Biochemist: Which surface of the target does this nanobody cover? The target is a DUF5133 domain-containing protein from Actinomycetes.

Target sequence: MLVPDPKVVRTLLTRYASLRIAQAEREKPQTAGELADVSRALCATMGASSVEEAIVKADALLTASRRAAGGDGDLSLAV

Starting nanobody: EVQLVESGGRLVRTGGSLRLSCAASGRTSNIILVGWFRQAPGKEREVVAAILWSDDYPWHADFVKGRFTISRDNAKNTVYLQMNSLKPEDTAVYYCAALVRRGYSPDKIYWGQGTQVTVSS

Structure prediction before any mutation:
């Protein structure tokens, strides 16, 4: 299984979270449609069957990517 | 349960600078993202910038790029919004909000009370 590109995961997770917050403040049909689209993309990207599962996987991937990119010497590369 | 408290809003001149703070407390380890939002009188609340909790990845809306910078204090649960080159159109109440994961249960949103930023000519 290919490891998702962290840049794509960051973009999707940021967009998801921003839309979730925006919808909770004011519900709009456009926001609901965008939220559904980004949720589907996030699930597809993370190989998850729910957005909650996708978020868990995304957090893990981004945490691992930060350590690999952070220059802490020869840290093991995670998938 | 997460609690957010904004501070730092005040009156500044056009071209000036200001740093806003958003202090998070409670169950902060489950935060997915904290965002800064603003609402000017008669306008809808809009996202200004956001930061991912997992890797401190910042995002900025195009209308503030190059002027505003979001950041986080890793030793404290405080998110900052550094605002430079302020314009009168930046006048608004600024709110922070957090999206908090609840494992495999639906996520939850917490808002701060807001802090007023006024930019005079």
């Amino acid at each position: 299984m290919l490891v998702p590109d962290p840049k794509v995961v960051r973009t999707l997770l940021t967009r998801y979270a921003s839309l979730r917050i925006a919808q909770a403040e004011r519900e709009k049909p456009q926001t609901a449609g965008e939220l559904a689209d980004v949720s589907r993309a996030l699930c597809a990207t993370m190989g998850a069957s729910s957005v909650e599962e996708a978020i868990v996987k995304a957090d893990a991937l981004l945490t691992a990517s930060r350590r690999a990119a952070g220059g802490d010497g020869d840290l093991s590369l995670a998938v | 349960e997460v609690q957010l408290v904004e501070s730092g809003g005040r009156l500044v001149r056009t071209g000036g600078s200001l740093r806003l703070s958003c202090a998070a407390s409670g169950r902060t380890s489950n935060i997915i993202l904290v965002g800064w939002f603003r609402q000017a009188p008669g306008k809808e609340r809009e996202v200004v910038a956001a930061i991912l909790w997992s890797d401190d990845y910042p995002w900025h809306a195009d209308f503030v790029k190059g002027r505003f910078t979001i950041s986080r204090d890793n030793a404290k649960n405080t998110v900052y919004l550094q605002m430079n080159s302020l314009k009168p159109e930046d006048t608004a109440v600024y709110y922070c909000a957090a999206l908090v994961r609840r494992g495999y249960s639906p996520d939850k949103i917490y808002w701060g009370q807001g802090t007023q930023v006024t930019v005079s000519s």

Structural biologist: A mostly helical face, where the target's hydrophobic Leu13, Ala17, Ile21 and Ile55 lie among charged residues such as Arg10, Arg20 and Arg66. Numbering is sequential along each chain, with no antibody scheme. All the structures and outcomes we discuss are computed, not measured.

Biochemist: In the binder, CDR1's Ile32 touches target Leu13 and Ile55, while CDR3's Leu99 lies against target Tyr16, Ala17, Arg20 and Ile21. Is predicted binding worse or better with I32L/L99E?

Structural biologist: Worse. Leu32 trades target Ile55 for Ala17. Glu99 leaves target Tyr16 and pairs with Arg20, while binder Asp107 loses its hydrogen bond and salt bridge to those residues. The acids may compete, though neither swap is isolated.

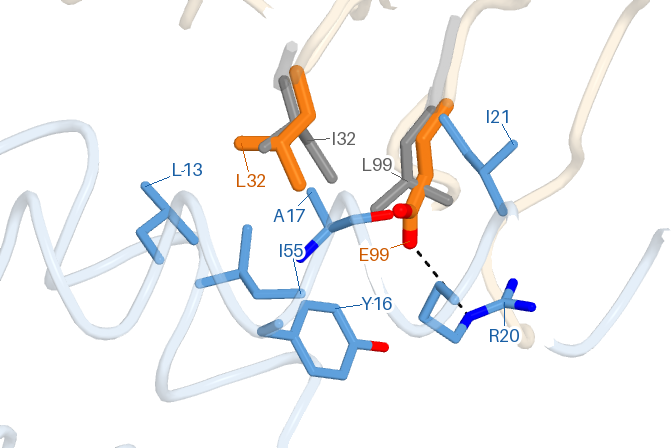
I32L/L99E, with old side chains gray, new ones orange, and target residues including Leu13, Tyr16 and Arg20 blue. Throughout, dashed lines are the polar contacts of just the one model drawn; the text goes by what most predictions agree on, which may be fewer bonds.

Biochemist: CDR2's Leu52 rests on target Arg10 and Leu13. Does L52F gain or lose affinity?

Structural biologist: It loses predicted affinity. Phe52 adds target Leu62, but binder Ile32, Leu33 and Leu99 lose touch with target Leu13, Thr14 and Arg20, respectively. The bulkier ring probably shifts the binder's seating.

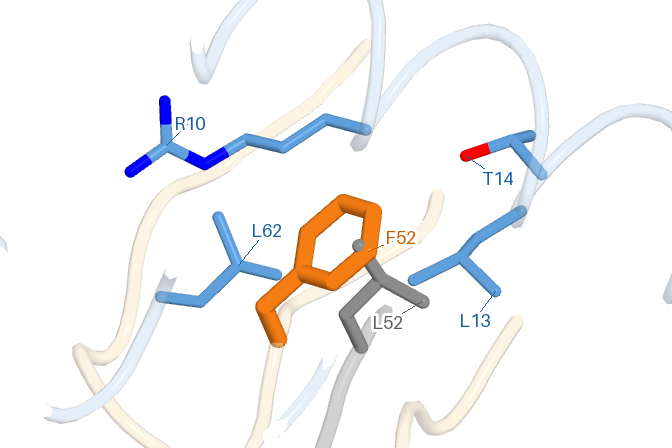
L52F beside target Arg10, Leu13, Thr14 and Leu62.

Biochemist: CDR3's Ile109 contacts target Arg20 and Ile21. If built, would I109L beat the incumbent, still our starting design?

Structural biologist: Probably not; it is predicted to fall short. Leu109 keeps target Ile21 but loses Arg20, and branching close to the backbone may fit better here.

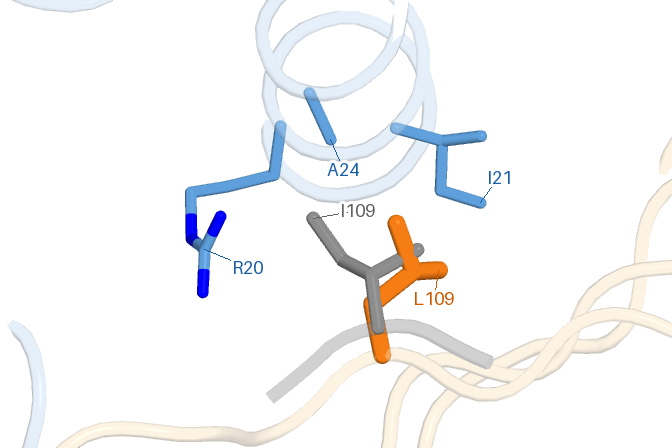
I109L beside target Arg20, Ile21 and Ala24.

Biochemist: CDR2's Ser54 has a backbone hydrogen bond with target Arg66, and CDR3's Tyr104 covers target Glu53 and Val56. Is S54I/Y104K stronger or weaker than the incumbent?

Structural biologist: Neither; it is modelled about on par. Ile54 keeps the bond and adds target Leu62 and Thr63, while Lys104 only grazes target Glu52. A gain and a loss may cancel.

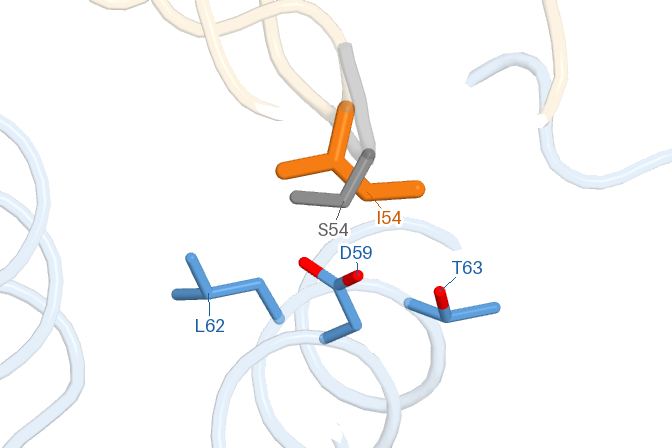
S54I beside target Asp59, Leu62 and Thr63.

Biochemist: CDR2's Tyr57 leans on target Arg10, and binder Leu99 sits over target Ala17 and its neighbours. Is binding worse or better with Y57A/L99Q?

Structural biologist: Far worse, by prediction. The candidate cannot be placed reliably, so there are no contacts to read. Burying polar glutamine could be costly, but losing the tyrosine may contribute.

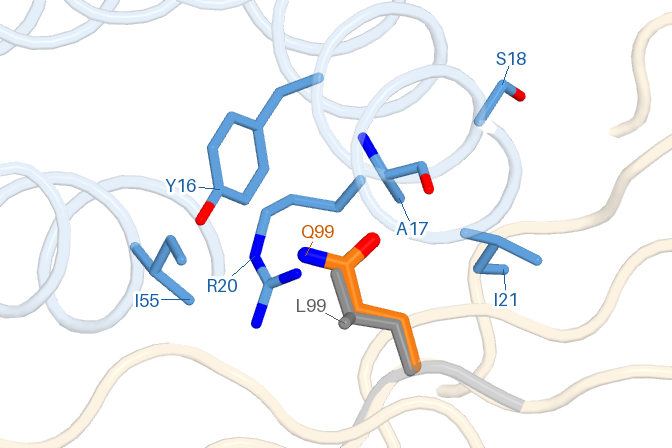
L99Q laid onto the earlier design's pose, beside target Tyr16, Ala17, Arg20 and Ile21.

Biochemist: Take that same tyrosine against target Arg10. Does Y57D alone gain or lose affinity?

Structural biologist: It loses computed affinity. Asp57 forms a salt bridge with target Arg10, and binder Ser54 gains a hydrogen bond to target Asp59, so the contacts don't explain it. Perhaps the bridge fails to repay the cost of stripping water from the acid.

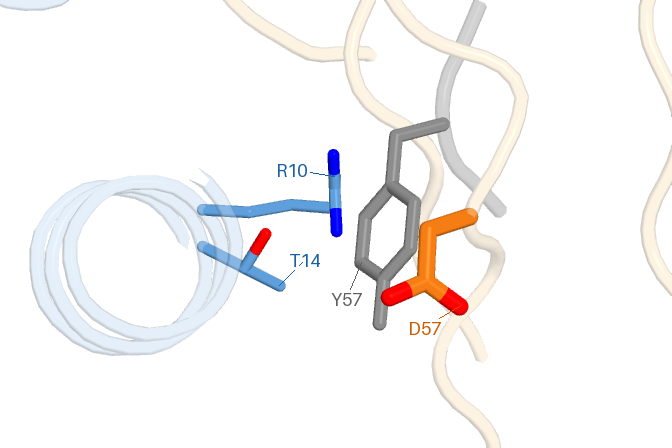
Y57D beside target Arg10 and Thr14.

Biochemist: Binder Leu52 meets target Arg10 and Leu13, while CDR3's Pro106 just brushes target Glu52. Would L52V/P106G beat the incumbent?

Structural biologist: Probably not; weaker binding is expected. Val52 only skims target Thr14 and Leu62, Gly106 remains peripheral, and binder Leu99 loses target Arg20 and Ile21. Valine may be too short, or glycine may loosen CDR3.

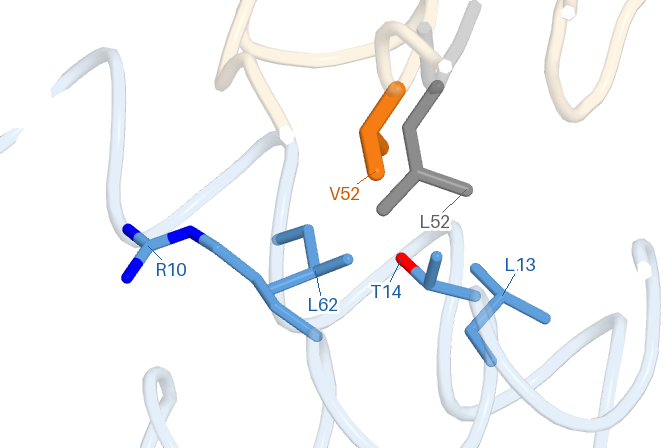
L52V beside target Arg10, Leu13, Thr14 and Leu62.

Biochemist: Back to binder Ser54, bonded to target Arg66, and binder Tyr104, over target Glu53 and Val56. Is S54A/Y104L stronger or weaker?

Structural biologist: Stronger in the prediction, so it becomes the incumbent. Ala54 retains the backbone bond, and Leu104 touches only target Glu53. Shedding a hydroxyl near target Leu62 might help, but neither swap can take sole credit.

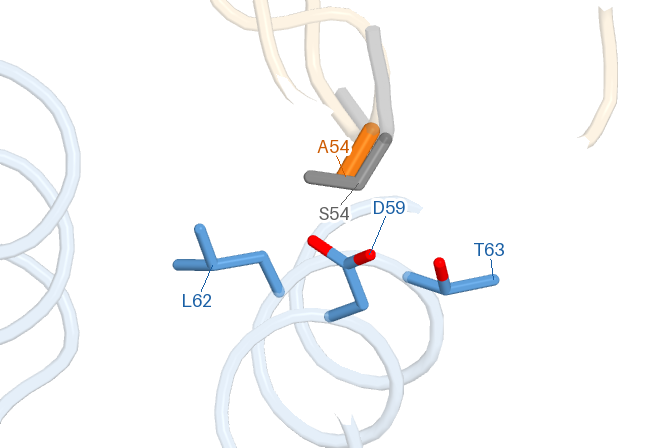
S54A beside target Asp59, Leu62 and Thr63.

Biochemist: CDR3's Ser105 hardly reaches target Glu52. Is predicted binding worse or better with S105L?

Structural biologist: Neither; it is essentially unchanged, and the incumbent stays. Leucine makes the same glancing contact, apparently finding little surface to bury.

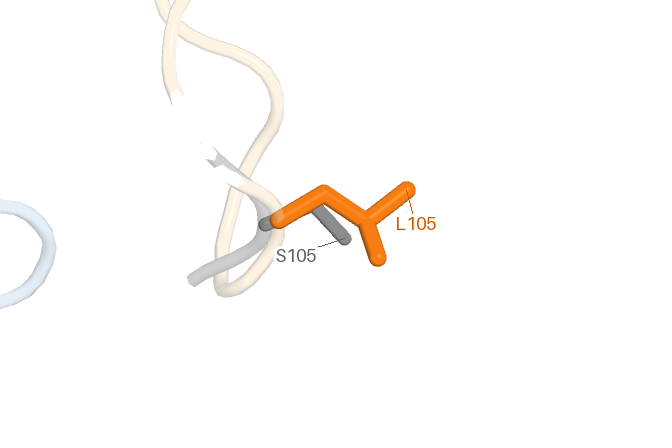
S105L, with no target residue close enough to draw.

Biochemist: CDR2's Asp56 forms a salt bridge with target Arg66. Does D56S gain or lose affinity?

Structural biologist: Neither; predicted affinity holds, and the swap isn't kept. Ser56 has no lasting target contact, suggesting the bridge adds little net benefit here.

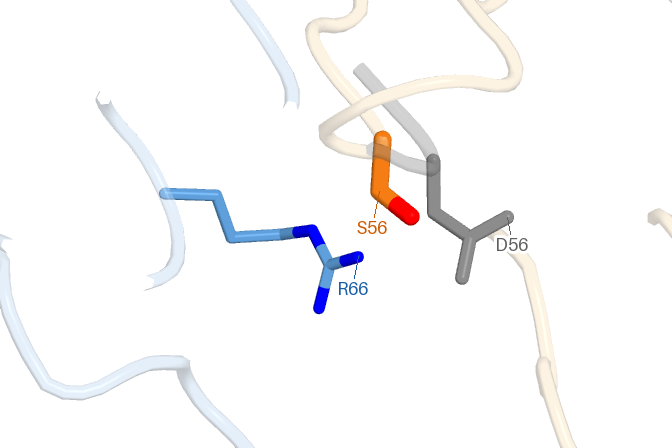
D56S beside target Arg66.

Biochemist: CDR2's Trp53 only brushes target Arg66. If built, would W53E beat the incumbent?

Structural biologist: Probably not; they are predicted to be even, so tryptophan stays. Binder Glu53 is just as marginal, probably too remote for its charge to help. Contacts gained elsewhere, with target Asp59 and Glu25, bring no evident advantage.

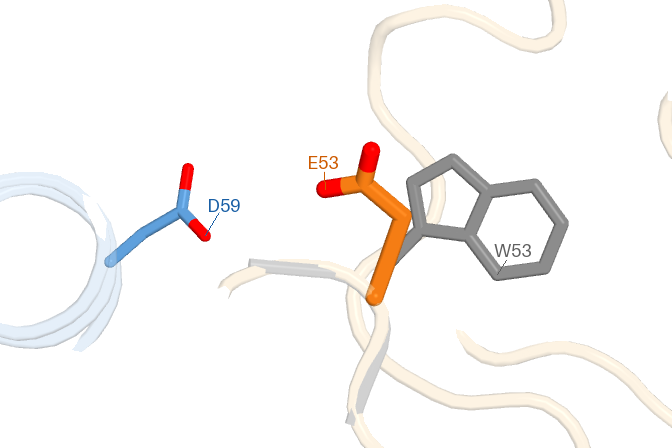
W53E beside target Asp59.

Biochemist: Binder Ile32 sits against target Leu13 and Ile55. Is I32V stronger or weaker than the incumbent?

Structural biologist: Stronger, as modelled, and it joins S54A/Y104L. Val32 keeps both contacts. Framework Trp111 gains contact with target Glu25, while binder Asp107 loses its backbone hydrogen bond with target Arg20. The smaller branched side chain may let the surfaces settle together more comfortably.

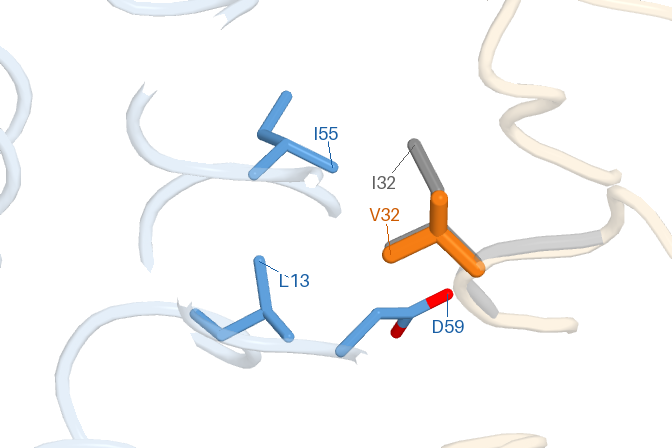
I32V beside target Leu13, Ile55 and Asp59.

Biochemist: Binder Ala54 now touches target Leu62 and bonds to Arg66; binder Tyr57 still meets target Arg10. Is binding worse or better with A54F/Y57E?

Structural biologist: Predicted binding is far worse. Phe54 keeps the backbone bond but loses target Leu62, while Glu57 still touches target Arg10. Binder Asp55 shifts its packing from target Arg66 to Arg10, binder Asp56 loses its bridge, and Val32 loses target Ile55. The ring may displace CDR2, and Y57D makes the acid suspect too.

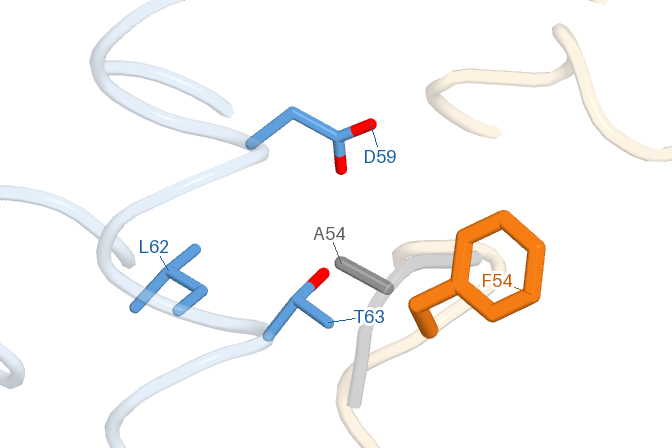
A54F beside target Asp59, Leu62 and Thr63.

Biochemist: CDR1's Leu33 lies on target Thr14 and Ala17, with binder Tyr57 on target Arg10. Does L33A/Y57S gain or lose affinity?

Structural biologist: Neither; computed affinity is similar, and the incumbent stands. Ala33 scarcely reaches target Ala17, but Ser57 still meets target Arg10. Other binder residues gain contacts with target Thr14, Arg20 and Ala24, possibly compensating for the smaller side chains.

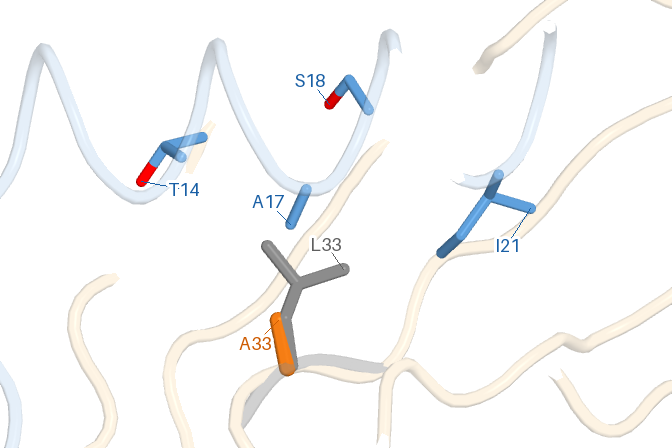
L33A beside target Thr14, Ala17, Ser18 and Ile21.

Biochemist: Binder Asp56 pairs with target Arg66, and binder Ser105 grazes target Glu52. Would D56N/S105L beat the incumbent?

Structural biologist: Probably not; it is predicted to fall far short. Asn56 loses steady contact, and Leu105 settles against target Glu52. Binder Ala54 and Asp55 engage target Arg66 more, but Ala54 leaves target Leu62, and Val32 leaves target Leu13 and Ile55. That lost hydrophobic packing may be the cost. D56S and S105L were each neutral before I32V, so asparagine, the combination or the changed background could be responsible.

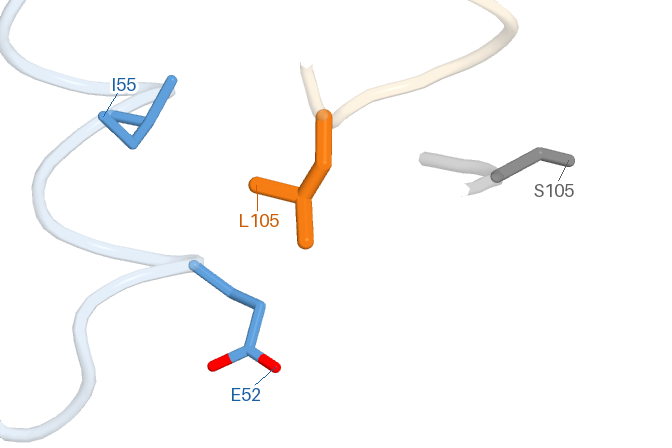
S105L beside target Glu52 and Ile55, with the old binder laid onto the new pose.

Biochemist: CDR2's Ala50 lightly touches target Thr14 and Ser18. Is A50V a stronger or weaker binder?

Structural biologist: Weaker, by prediction. Val50 makes the same faint contacts, which leaves the result unexplained. It might crowd neighbours within the binder.

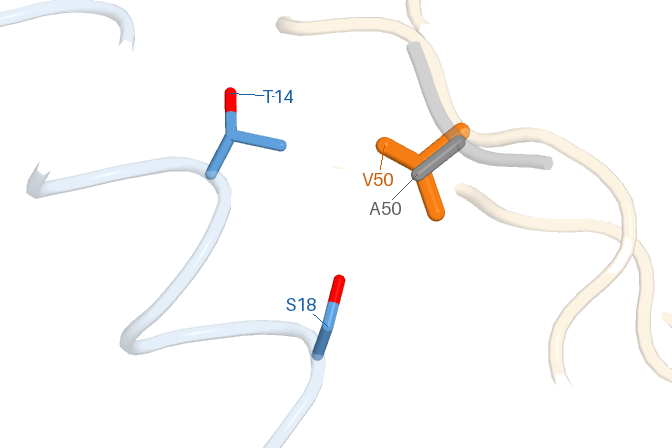
A50V beside target Thr14 and Ser18.

Biochemist: CDR3's Asp107 hydrogen-bonds to target Tyr16 and pairs with Arg20, while binder Ile109 contacts target Arg20 and Ile21. Is predicted binding worse or better with D107E/I109V?

Structural biologist: Better, and both swaps carry forward. Glu107 keeps those polar links, restores the backbone bond with target Arg20, and lies against target Tyr16 and Ile55. Val109 touches target Ile21 and Ala24. Glutamate's reach may outweigh its closeness to the target's like-charged Glu52, though valine could share the credit.

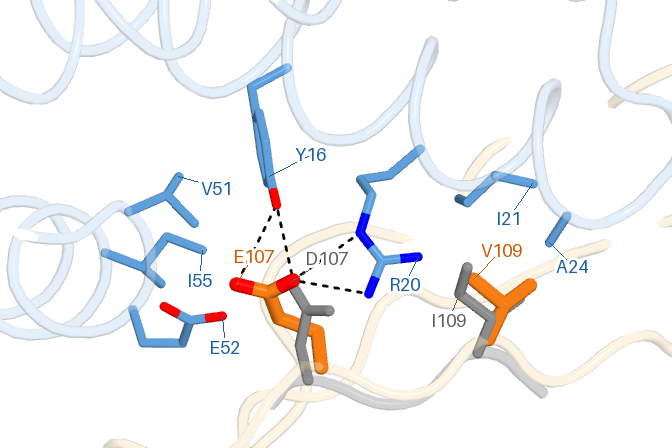
D107E/I109V beside target Tyr16, Arg20, Ile21, Ala24, Glu52 and Ile55.

Biochemist: CDR3's Ala97 rests on target Ile21. Does A97L gain or lose affinity?

Structural biologist: It loses a great deal of predicted affinity. Leu97 still touches target Ile21, but binder Trp111 no longer does, suggesting that leucine overfills a snug site. A salt bridge gained between framework Arg45 and target Glu25 doesn't rescue it.

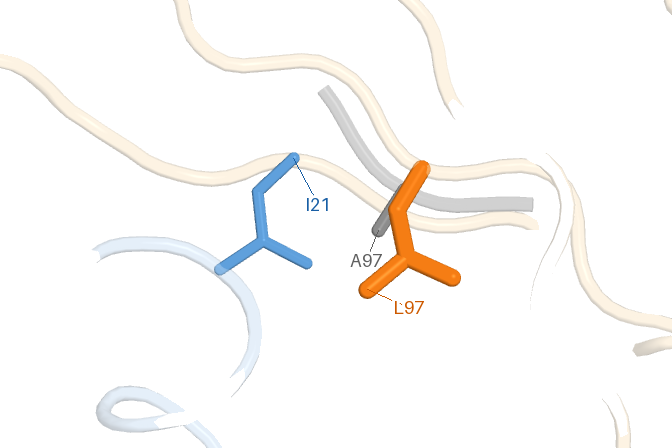
A97L beside target Ile21.

Biochemist: Binder Leu104 leans on target Glu53. If built, would L104K beat the incumbent?

Structural biologist: Probably not; they are expected to be even, so leucine stays. Lys104 merely skims target Glu52 without a salt bridge, perhaps because it remains mostly in water.

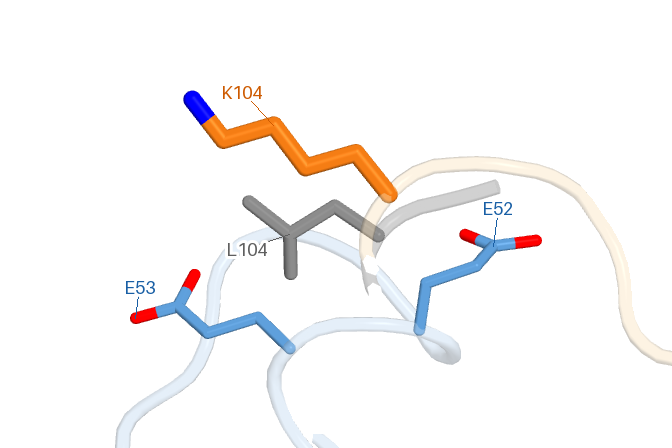
L104K beside target Glu52 and Glu53.

Biochemist: Which candidate ranks highest overall?

Structural biologist: The one carrying I32V/S54A/Y104L/D107E/I109V. It is predicted to bind far better than the start, with a confidently modelled interface.

Its sequence: EVQLVESGGRLVRTGGSLRLSCAASGRTSNIVLVGWFRQAPGKEREVVAAILWADDYPWHADFVKGRFTISRDNAKNTVYLQMNSLKPEDTAVYYCAALVRRGLSPEKVYWGQGTQVTVSS

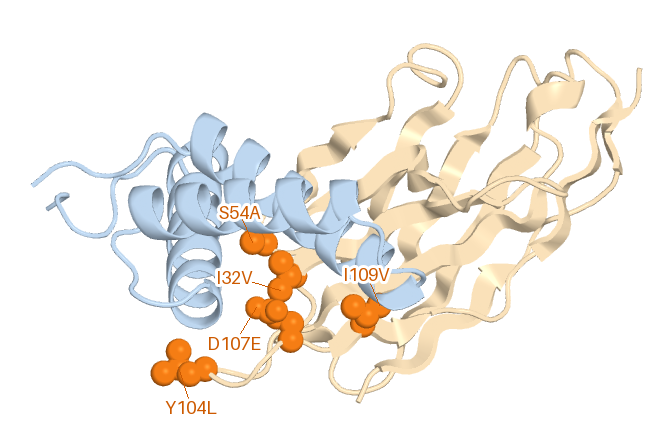
The whole final complex, with the target pale blue, the binder pale orange, and side chains that differ from the start as orange spheres.

Biochemist: So what does this target want from a binder?

Structural biologist: The predictions favor closely sized hydrophobic side chains along its helices. That means binder Val32 against target Leu13 and Ile55, binder Leu52 against target Arg10 and Leu13, and binder Leu99 across target Tyr16, Ala17, Arg20 and Ile21. Around target Ile21, they favor a small Ala97 and a compact, branched Val109, alongside framework Phe37 and Trp111.

Among the charges, the favored design uses a long acid, Glu107, to engage target Tyr16 and Arg20. It also pairs binder Asp55, Arg101 and Glu44 with target Arg10, Asp59 and Lys28, respectively, though no candidate tests those bridges. Binder positions 53 and 104 look tolerant, and 33 and 57 accept shrinking together to alanine and serine.

The predictions argue against extra bulk at binder positions 50, 52 and especially 97, leucine at 109, and an acid at 57. Polar residues at 99 and phenylalanine at 54 look risky, although that evidence comes only from paired swaps. Positions 56 and 105 each tolerate a single swap, yet D56N/S105L fares very poorly. Above all, the predictions favor preserving the existing hydrophobic fit over adding a salt bridge.